Substitutions in a minibinder against a DUF2267 domain-containing protein

The target is a DUF2267 domain-containing protein from Hyphomicrobiales.

Target sequence: MVEELVGRIQNKVGIDEETASRAVAIILHFLKSEAPPELIDRIVASIPGAGELMAEGEAPPKPGGLMGSITGMLGGLLDGGMGGIMAAFTMLSEAGLDMDQVQKVTREVIQFSREQAGDTLVDEVLGSIPGLARFAG

Starting binder sequence: NSDEERDRRLRRFIEKLFRAIFKLLKALPSGDEEVEELRERLQDLRRGFRQAPPDEYEDYYFELLKFFHDVIRLKRRRKRRAEERARRRR

Computed backbone of the complex, before any changes:
């Protein structure tokens, strides 16, 4: 099931499977860090393989990598609320995605979540994160 | 009320973004024209935000997210160039 989402992203965004899988994992982690986690748990439960993908995408930062450098500079700003979105943008940039690609991937994740978990649940998630509905709704 | 709570959350997020972008730009060299233009843009946005009514907060939030992403990509580009120079041997 999650493989179908990854395949759609490959086709519509024009990125390879590894990059698409990593982007999905980053976005799902972002959603769980910023939305009520029970809502994200329900969406992830509706997509077989999504939980496993999230676990695989939790790679430790490379020493001297972009994410490691940014984490050191920003310090505690990455903790709590806004920190999740800043971390997500940093990791997506490290994966090579530009802003247009980030927006397209996010839109595909949201659309697929609507198909699997229903519009009501997804609308609650979109409403809980400032700017998300405008960015990817 | 819930509108005031939403506005307060947005304001906190916007302030975090300003601080994050400032820290990222501060780590870049003085005298670089591209960096100085970005620093000036950040100052202009902060001045505008201080005068902004709450119904403009979402516009600032989205603009600052795009700005943050642009700065991250700039840092990535410069890091790659520095690594390439360090690897050159003849």
């Amino acid at each position: 099931m999650v493989e179908e989402l990854v395949g759609r992203i490959q086709n519509k965004v024009g990125i390879d499977e590894e990059t698409a899988s990593r982007a999905v994992a980053i976005i799902l982690h972002f959603l769980k860090s910023e939305a009520p986690p029970e809502l994200i748990d329900r969406i992830v439960a509706s997509i077989p393989g999504a939980g496993e993908l999230m676990a695989e995408g939790e790679a430790p930062p490379k020493p001297g990598g972009l994410m490691g450098s940014i984490t050191g500079m920003l310090g505690g700003l990455l903790d709590g609320g806004m920190g999740g979105i800043m971390a997500a943008f940093t990791m997506l940039s490290e994966a090579g995605l530009d802003m247009d690609q980030v927006q397209k991937v996010t839109r595909e994740v949201i659309q697929f979540s609507r198909e699997q978990a229903g519009d009501t649940l997804v609308d609650e998630v979109l409403g809980s994160i400032p700017g998300l509905a405008r960015f990817a709704g | 009320n819930s509108d005031e709570e939403r506005d307060r959350r947005l304001r906190r997020f916007i302030e975090k973004l300003f601080r994050a972008i400032f820290k990222l730009l501060k780590a870049l060299p003085s005298g670089d024209e591209e960096v100085e233009e970005l620093r000036e843009r950040l100052q202009d946005l902060r001045r505008g935000f201080r005068q902004a009514p709450p119904d403009e907060y979402e516009d600032y939030y989205f603009e600052l997210l795009k700005f943050f992403h642009d700065v991250i990509r700039l840092k990535r580009r410069r890091k790659r160039r520095a690594e390439e120079r360090a690897r050159r041997r003849r």

All structures and binding changes described here are computer predictions, not laboratory measurements.

The first mutant, L10F in the binder's first helix, is predicted to improve binding. Leucine touches P130 in a target loop, while phenylalanine also reaches the neighboring G131. Proline and glycine offer good surfaces for a flat ring, which may explain the gain. This mutant becomes the incumbent.

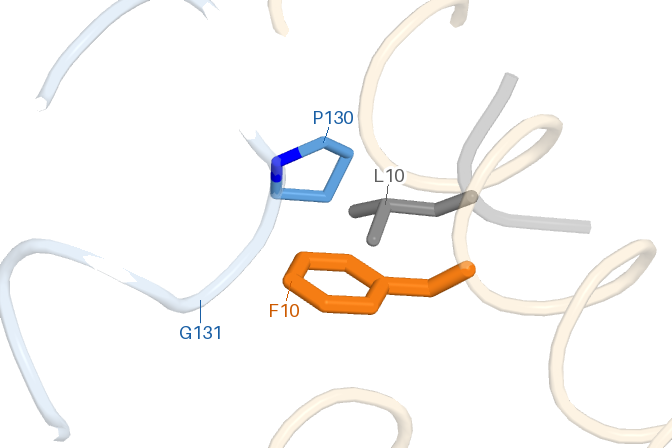
L10F beside target P130 and G131, with the old side chain gray, the new one orange and target residues blue. Only one of the repeated predictions is pictured each time, with dashes for its possible hydrogen bonds; the text counts only contacts that most of the models share.

E58L, in the binder's third helix, is expected to be a far weaker binder. Glutamate forms a salt bridge with target R134, which leucine cannot do, and the mutant has no reliable docked structure. The charge probably matters, so E58 stays.

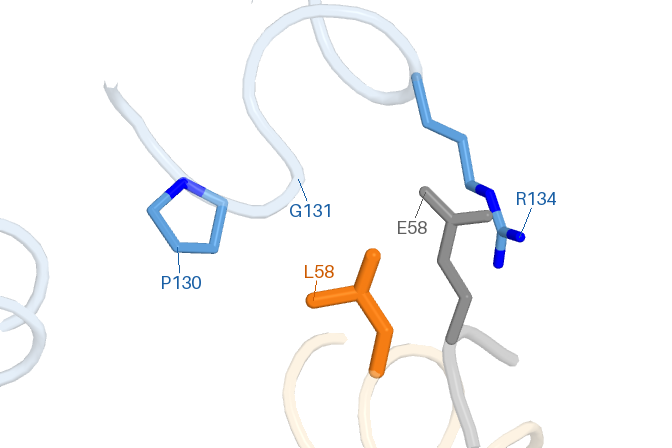
E58L with target P130, G131 and R134.

Together, L17A and L24K are predicted to destabilize the complex severely and are dropped. These first-helix leucines rest against target M82 and M86 (L17) and M73 and L74 (L24). One substitution shrinks a nonpolar side chain and the other brings charge to a greasy surface. Either could explain why no convincing pose emerges.

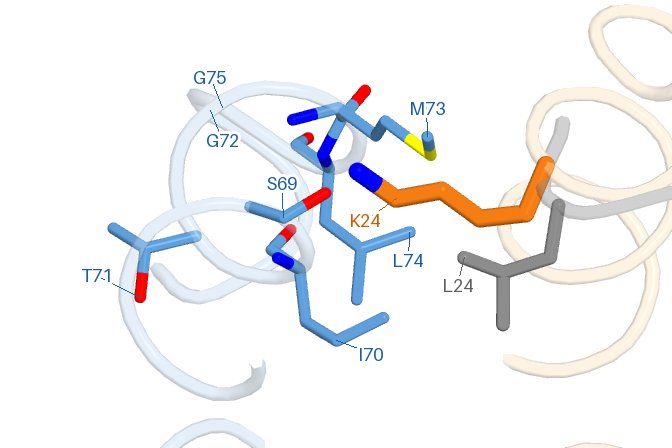
L24K near target I70, M73 and L74, with the mutant laid onto the earlier design's pose.

K79Y scores about level with the incumbent and is not adopted. Late in the third helix, lysine touches target loop residue G65. Tyrosine keeps that contact and adds a hydrogen bond to the G64 backbone, but an extra bond at the edge of an interface need not pay.

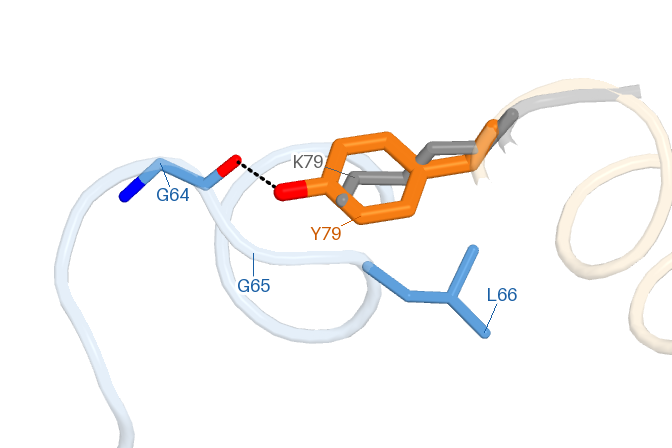
K79Y with target G64, G65 and L66.

F68S is predicted to impair binding greatly. From the middle of the third helix, the phenylalanine meets target L74, M86 and F89. A small, polar serine would leave this hydrophobic patch uncovered, and the model cannot place the mutant with confidence. F68 remains.

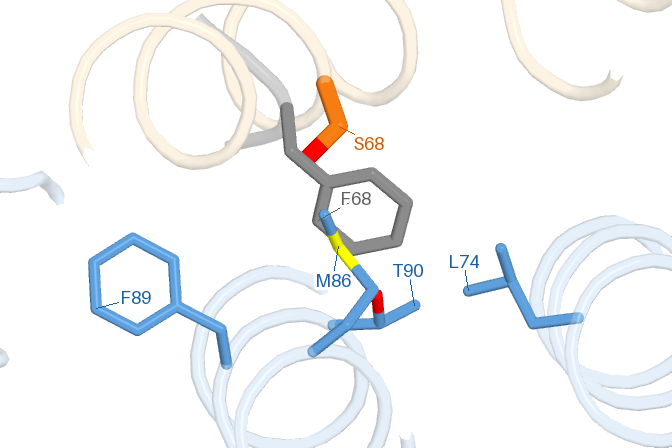
F68S with target L74, M86, F89 and T90.

With F10S, the binder scores below the incumbent. The ring that covers target P130 and G131 is gone, and the binding pose becomes uncertain. The order of phenylalanine over both leucine and serine suggests that a broad nonpolar surface helps here, and F10 is retained.

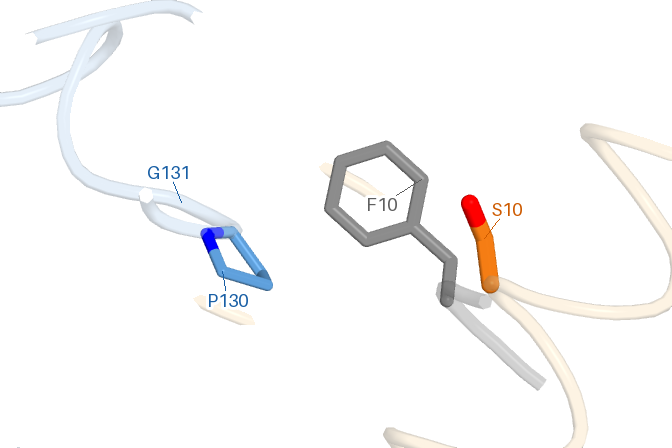
F10S with target P130 and G131.

L24A is predicted to be very harmful and is discarded. Alanine is probably too short to replace leucine against target M73 and L74, and no dependable pose results. Position 24 is therefore sensitive on its own, even without added charge, although this leaves the role of L17 unsettled.

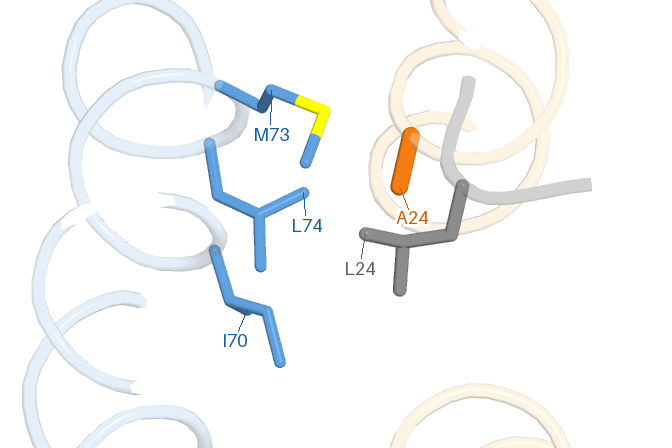
L24A with target I70, M73 and L74.

The F68L mutant scores far below the incumbent, so phenylalanine again stays. Leucine preserves the hydrophobic character facing target L74, M86 and F89, yet gives no trustworthy docking. Taken with the serine result, this suggests that the patch needs the size or flat shape of the ring.

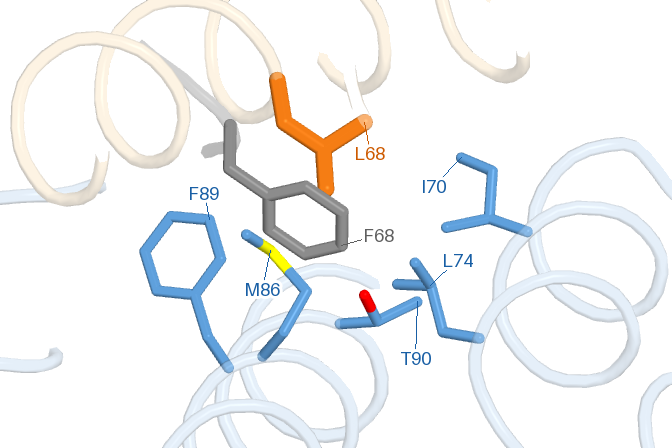
F68L with target I70, L74, M86, F89 and T90.

The third-helix pair F62V and H69Y is predicted to improve binding greatly, and both substitutions enter the incumbent. Valine keeps phenylalanine's contacts with target G131, R134 and F135. Histidine at 69 touches target S93, D98 and M99 and hydrogen bonds to the backbone of L97 and M99. Tyrosine extends the packing to F89, L92, L97 and V102, and its backbone partners are L92, S93 and L97. A larger ring with a polar tip plausibly suits this mix of nonpolar side chains and exposed backbone, but the pair's effects cannot be separated. Elsewhere, binder E58 and K23 gain hydrogen bonds to the backbone of target G131 and M73, respectively, while binder R9 and F10 lose touch with the P130 loop.

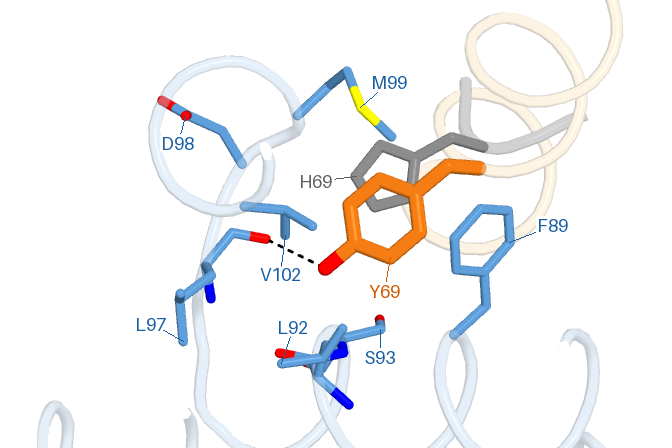
H69Y with target F89, L92, S93, L97, D98, M99 and V102.

K75F is predicted to be harmless but brings no clear gain, and it is left out. This third-helix lysine only grazes target L66, I70 and M73, whereas phenylalanine settles against M73. A nearby hydrophobic surface apparently does not guarantee a reward for adding a ring.

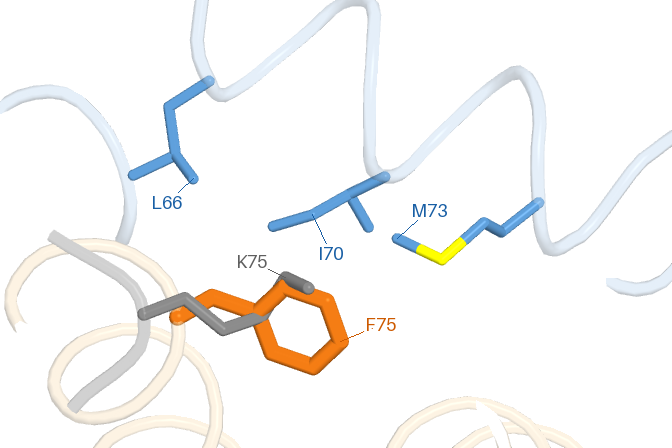
K75F with target L66, I70 and M73.

For V62L, the prediction is a much weaker binder. Leucine still touches target G131 and R134 but loses F135, and binder Y69 loses its hydrogen bond to the target L92 backbone. Bulk alone is a poor explanation, since the larger phenylalanine reaches F135 in earlier designs. Side-chain shape may matter more, and V62 is kept.

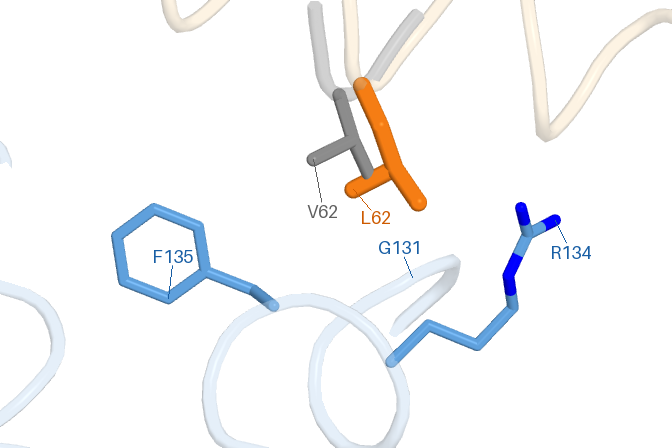
V62L with target G131, R134 and F135.

R76A leaves predicted binding essentially unchanged. In the third helix, arginine lies against target S93 and E94, while alanine merely brushes L66 and S93. Those arginine contacts seem dispensable, but with nothing gained the incumbent stands.

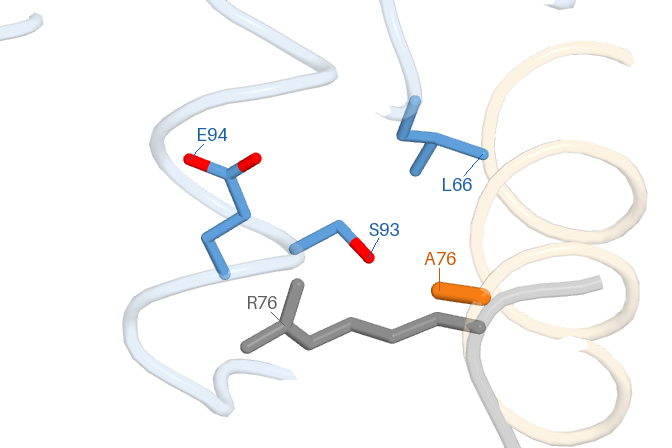
R76A with target L66, S93 and E94.

E58D is predicted to destabilize the complex greatly and is set aside. Glutamate both pairs with target R134 and hydrogen bonds to the G131 backbone. Aspartate has the same charge but is one carbon shorter, loses both interactions and hardly reaches R134. Alongside E58L, this implies that the position needs both charge and length.

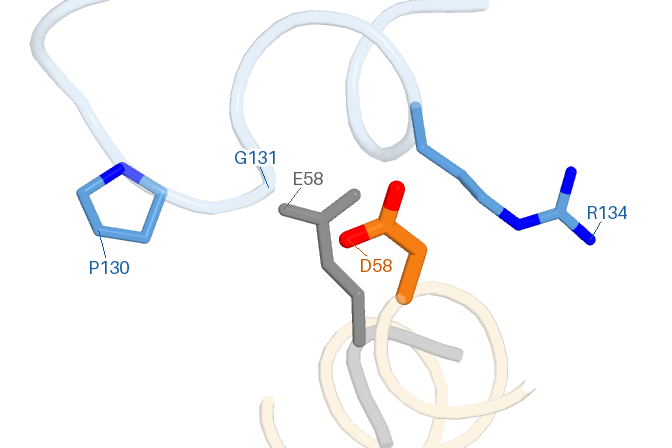
E58D with target P130, G131 and R134.

R9Y, in the first helix, is predicted to be helpful and is carried forward. The incumbent's arginine has no lasting target contact, whereas tyrosine lies on P130, a favorable partner for an aromatic ring. Binder F10 also regains P130, and binder K16 hydrogen bonds to the backbone of target L77 and D79. Further along, binder K23 loses target M73 and binder L24 loses target I70, so the gain may involve a small shift of the whole helix.

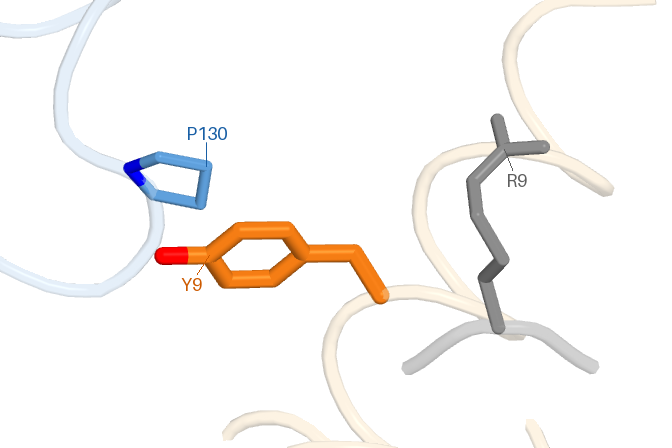
R9Y beside target P130, with the old binder laid onto the new pose.

Combining K16P and L65K is predicted to impair binding severely, and neither is kept. Proline removes the first-helix lysine's bonds to the target L77 and D79 backbone and tends to disrupt helices. In the third helix, lysine replaces a leucine lying against target I85 and F89, putting charge on a nonpolar patch. No credible pose is found, and either substitution could be responsible.

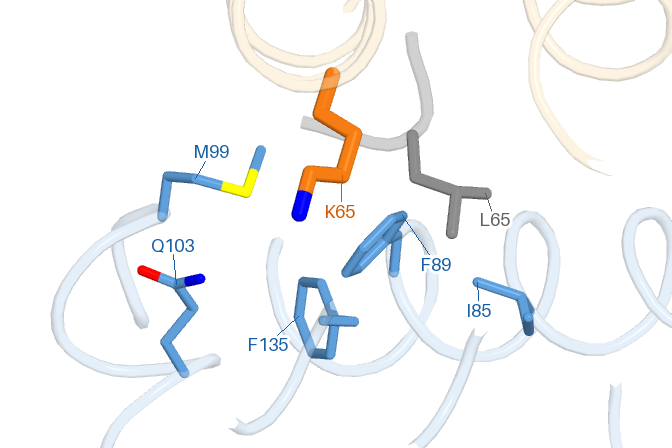
L65K with target I85, F89, M99, Q103 and F135.

The mutant carrying Y9K and R73Q scores below the incumbent and is passed over. Lysine at 9 gives up the contact with target P130, and binder K16 loses its bonds to the target backbone. In the third helix, glutamine trades arginine's contact with target D98 for a hydrogen bond to S93. Losing the ring fits the earlier result at position 9, but R73Q may also contribute.

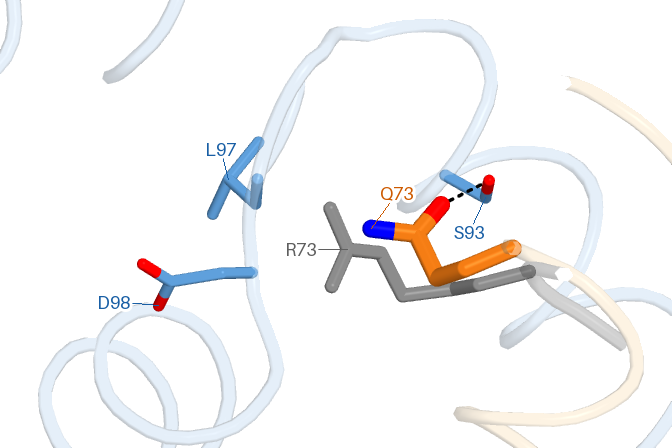
R73Q with target S93, L97 and D98.

Y69N is expected to be a far weaker binder, so tyrosine stays. Asparagine still hydrogen bonds to target S93 and the backbone of L97 and M99, and touches F89 and D98. However, it no longer packs against L92, S93, L97, M99 or V102. Hydrogen bonding alone apparently cannot replace the ring's ability to fill this site.

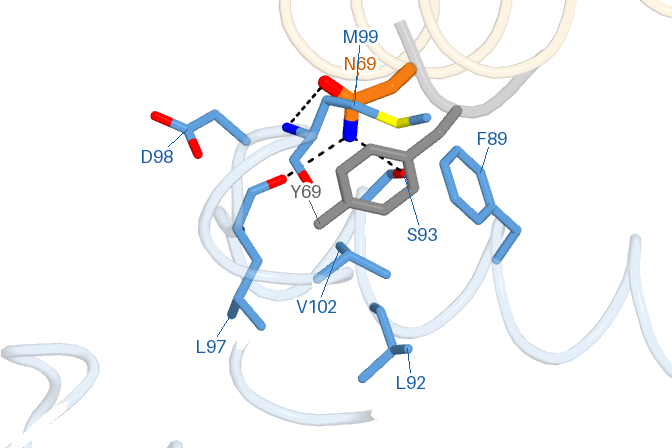
Y69N with target F89, L92, S93, L97, D98, M99 and V102.

The best design carries R9Y, L10F, F62V and H69Y. It is predicted to bind far better than the starting binder, and its interface is modelled with confidence.

Final binder sequence: NSDEERDRYFRRFIEKLFRAIFKLLKALPSGDEEVEELRERLQDLRRGFRQAPPDEYEDYYVELLKFFYDVIRLKRRRKRRAEERARRRR

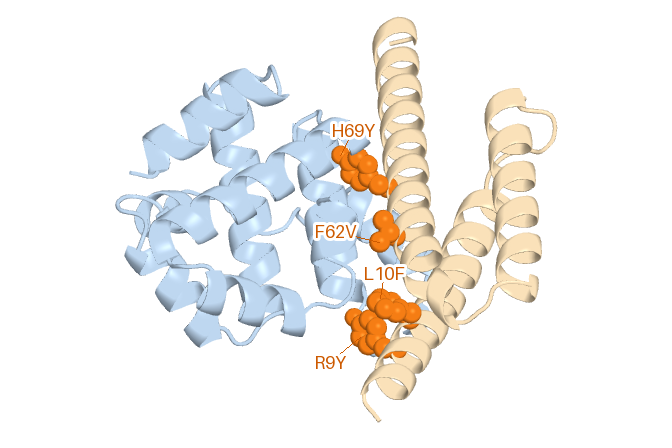
The final complex, with the target pale blue, the binder pale orange and side chains that differ from the start as orange spheres.

The predictions favor a binder that covers this target's hydrophobic helical surfaces with well-fitted side chains. That means phenylalanine at binder position 68 against target L74, M86 and F89, leucine at 24 against M73 and L74, and tyrosine at 69 to fill the site from F89 to V102 while bonding to its backbone. Around the target's P130 loop and the following helix, they favor aromatic rings at binder positions 9 and 10, glutamate at 58 to reach R134, and valine over leucine at 62. Binder K16, L17 and L65 are sensible to keep, though each is tested only in a pair, while positions 75, 76 and 79 tolerate the substitutions tried. The changes to avoid are shrinking the hydrophobic anchors, making them polar, and assuming that similar residues are interchangeable: F68L, V62L and E58D all carry large predicted penalties.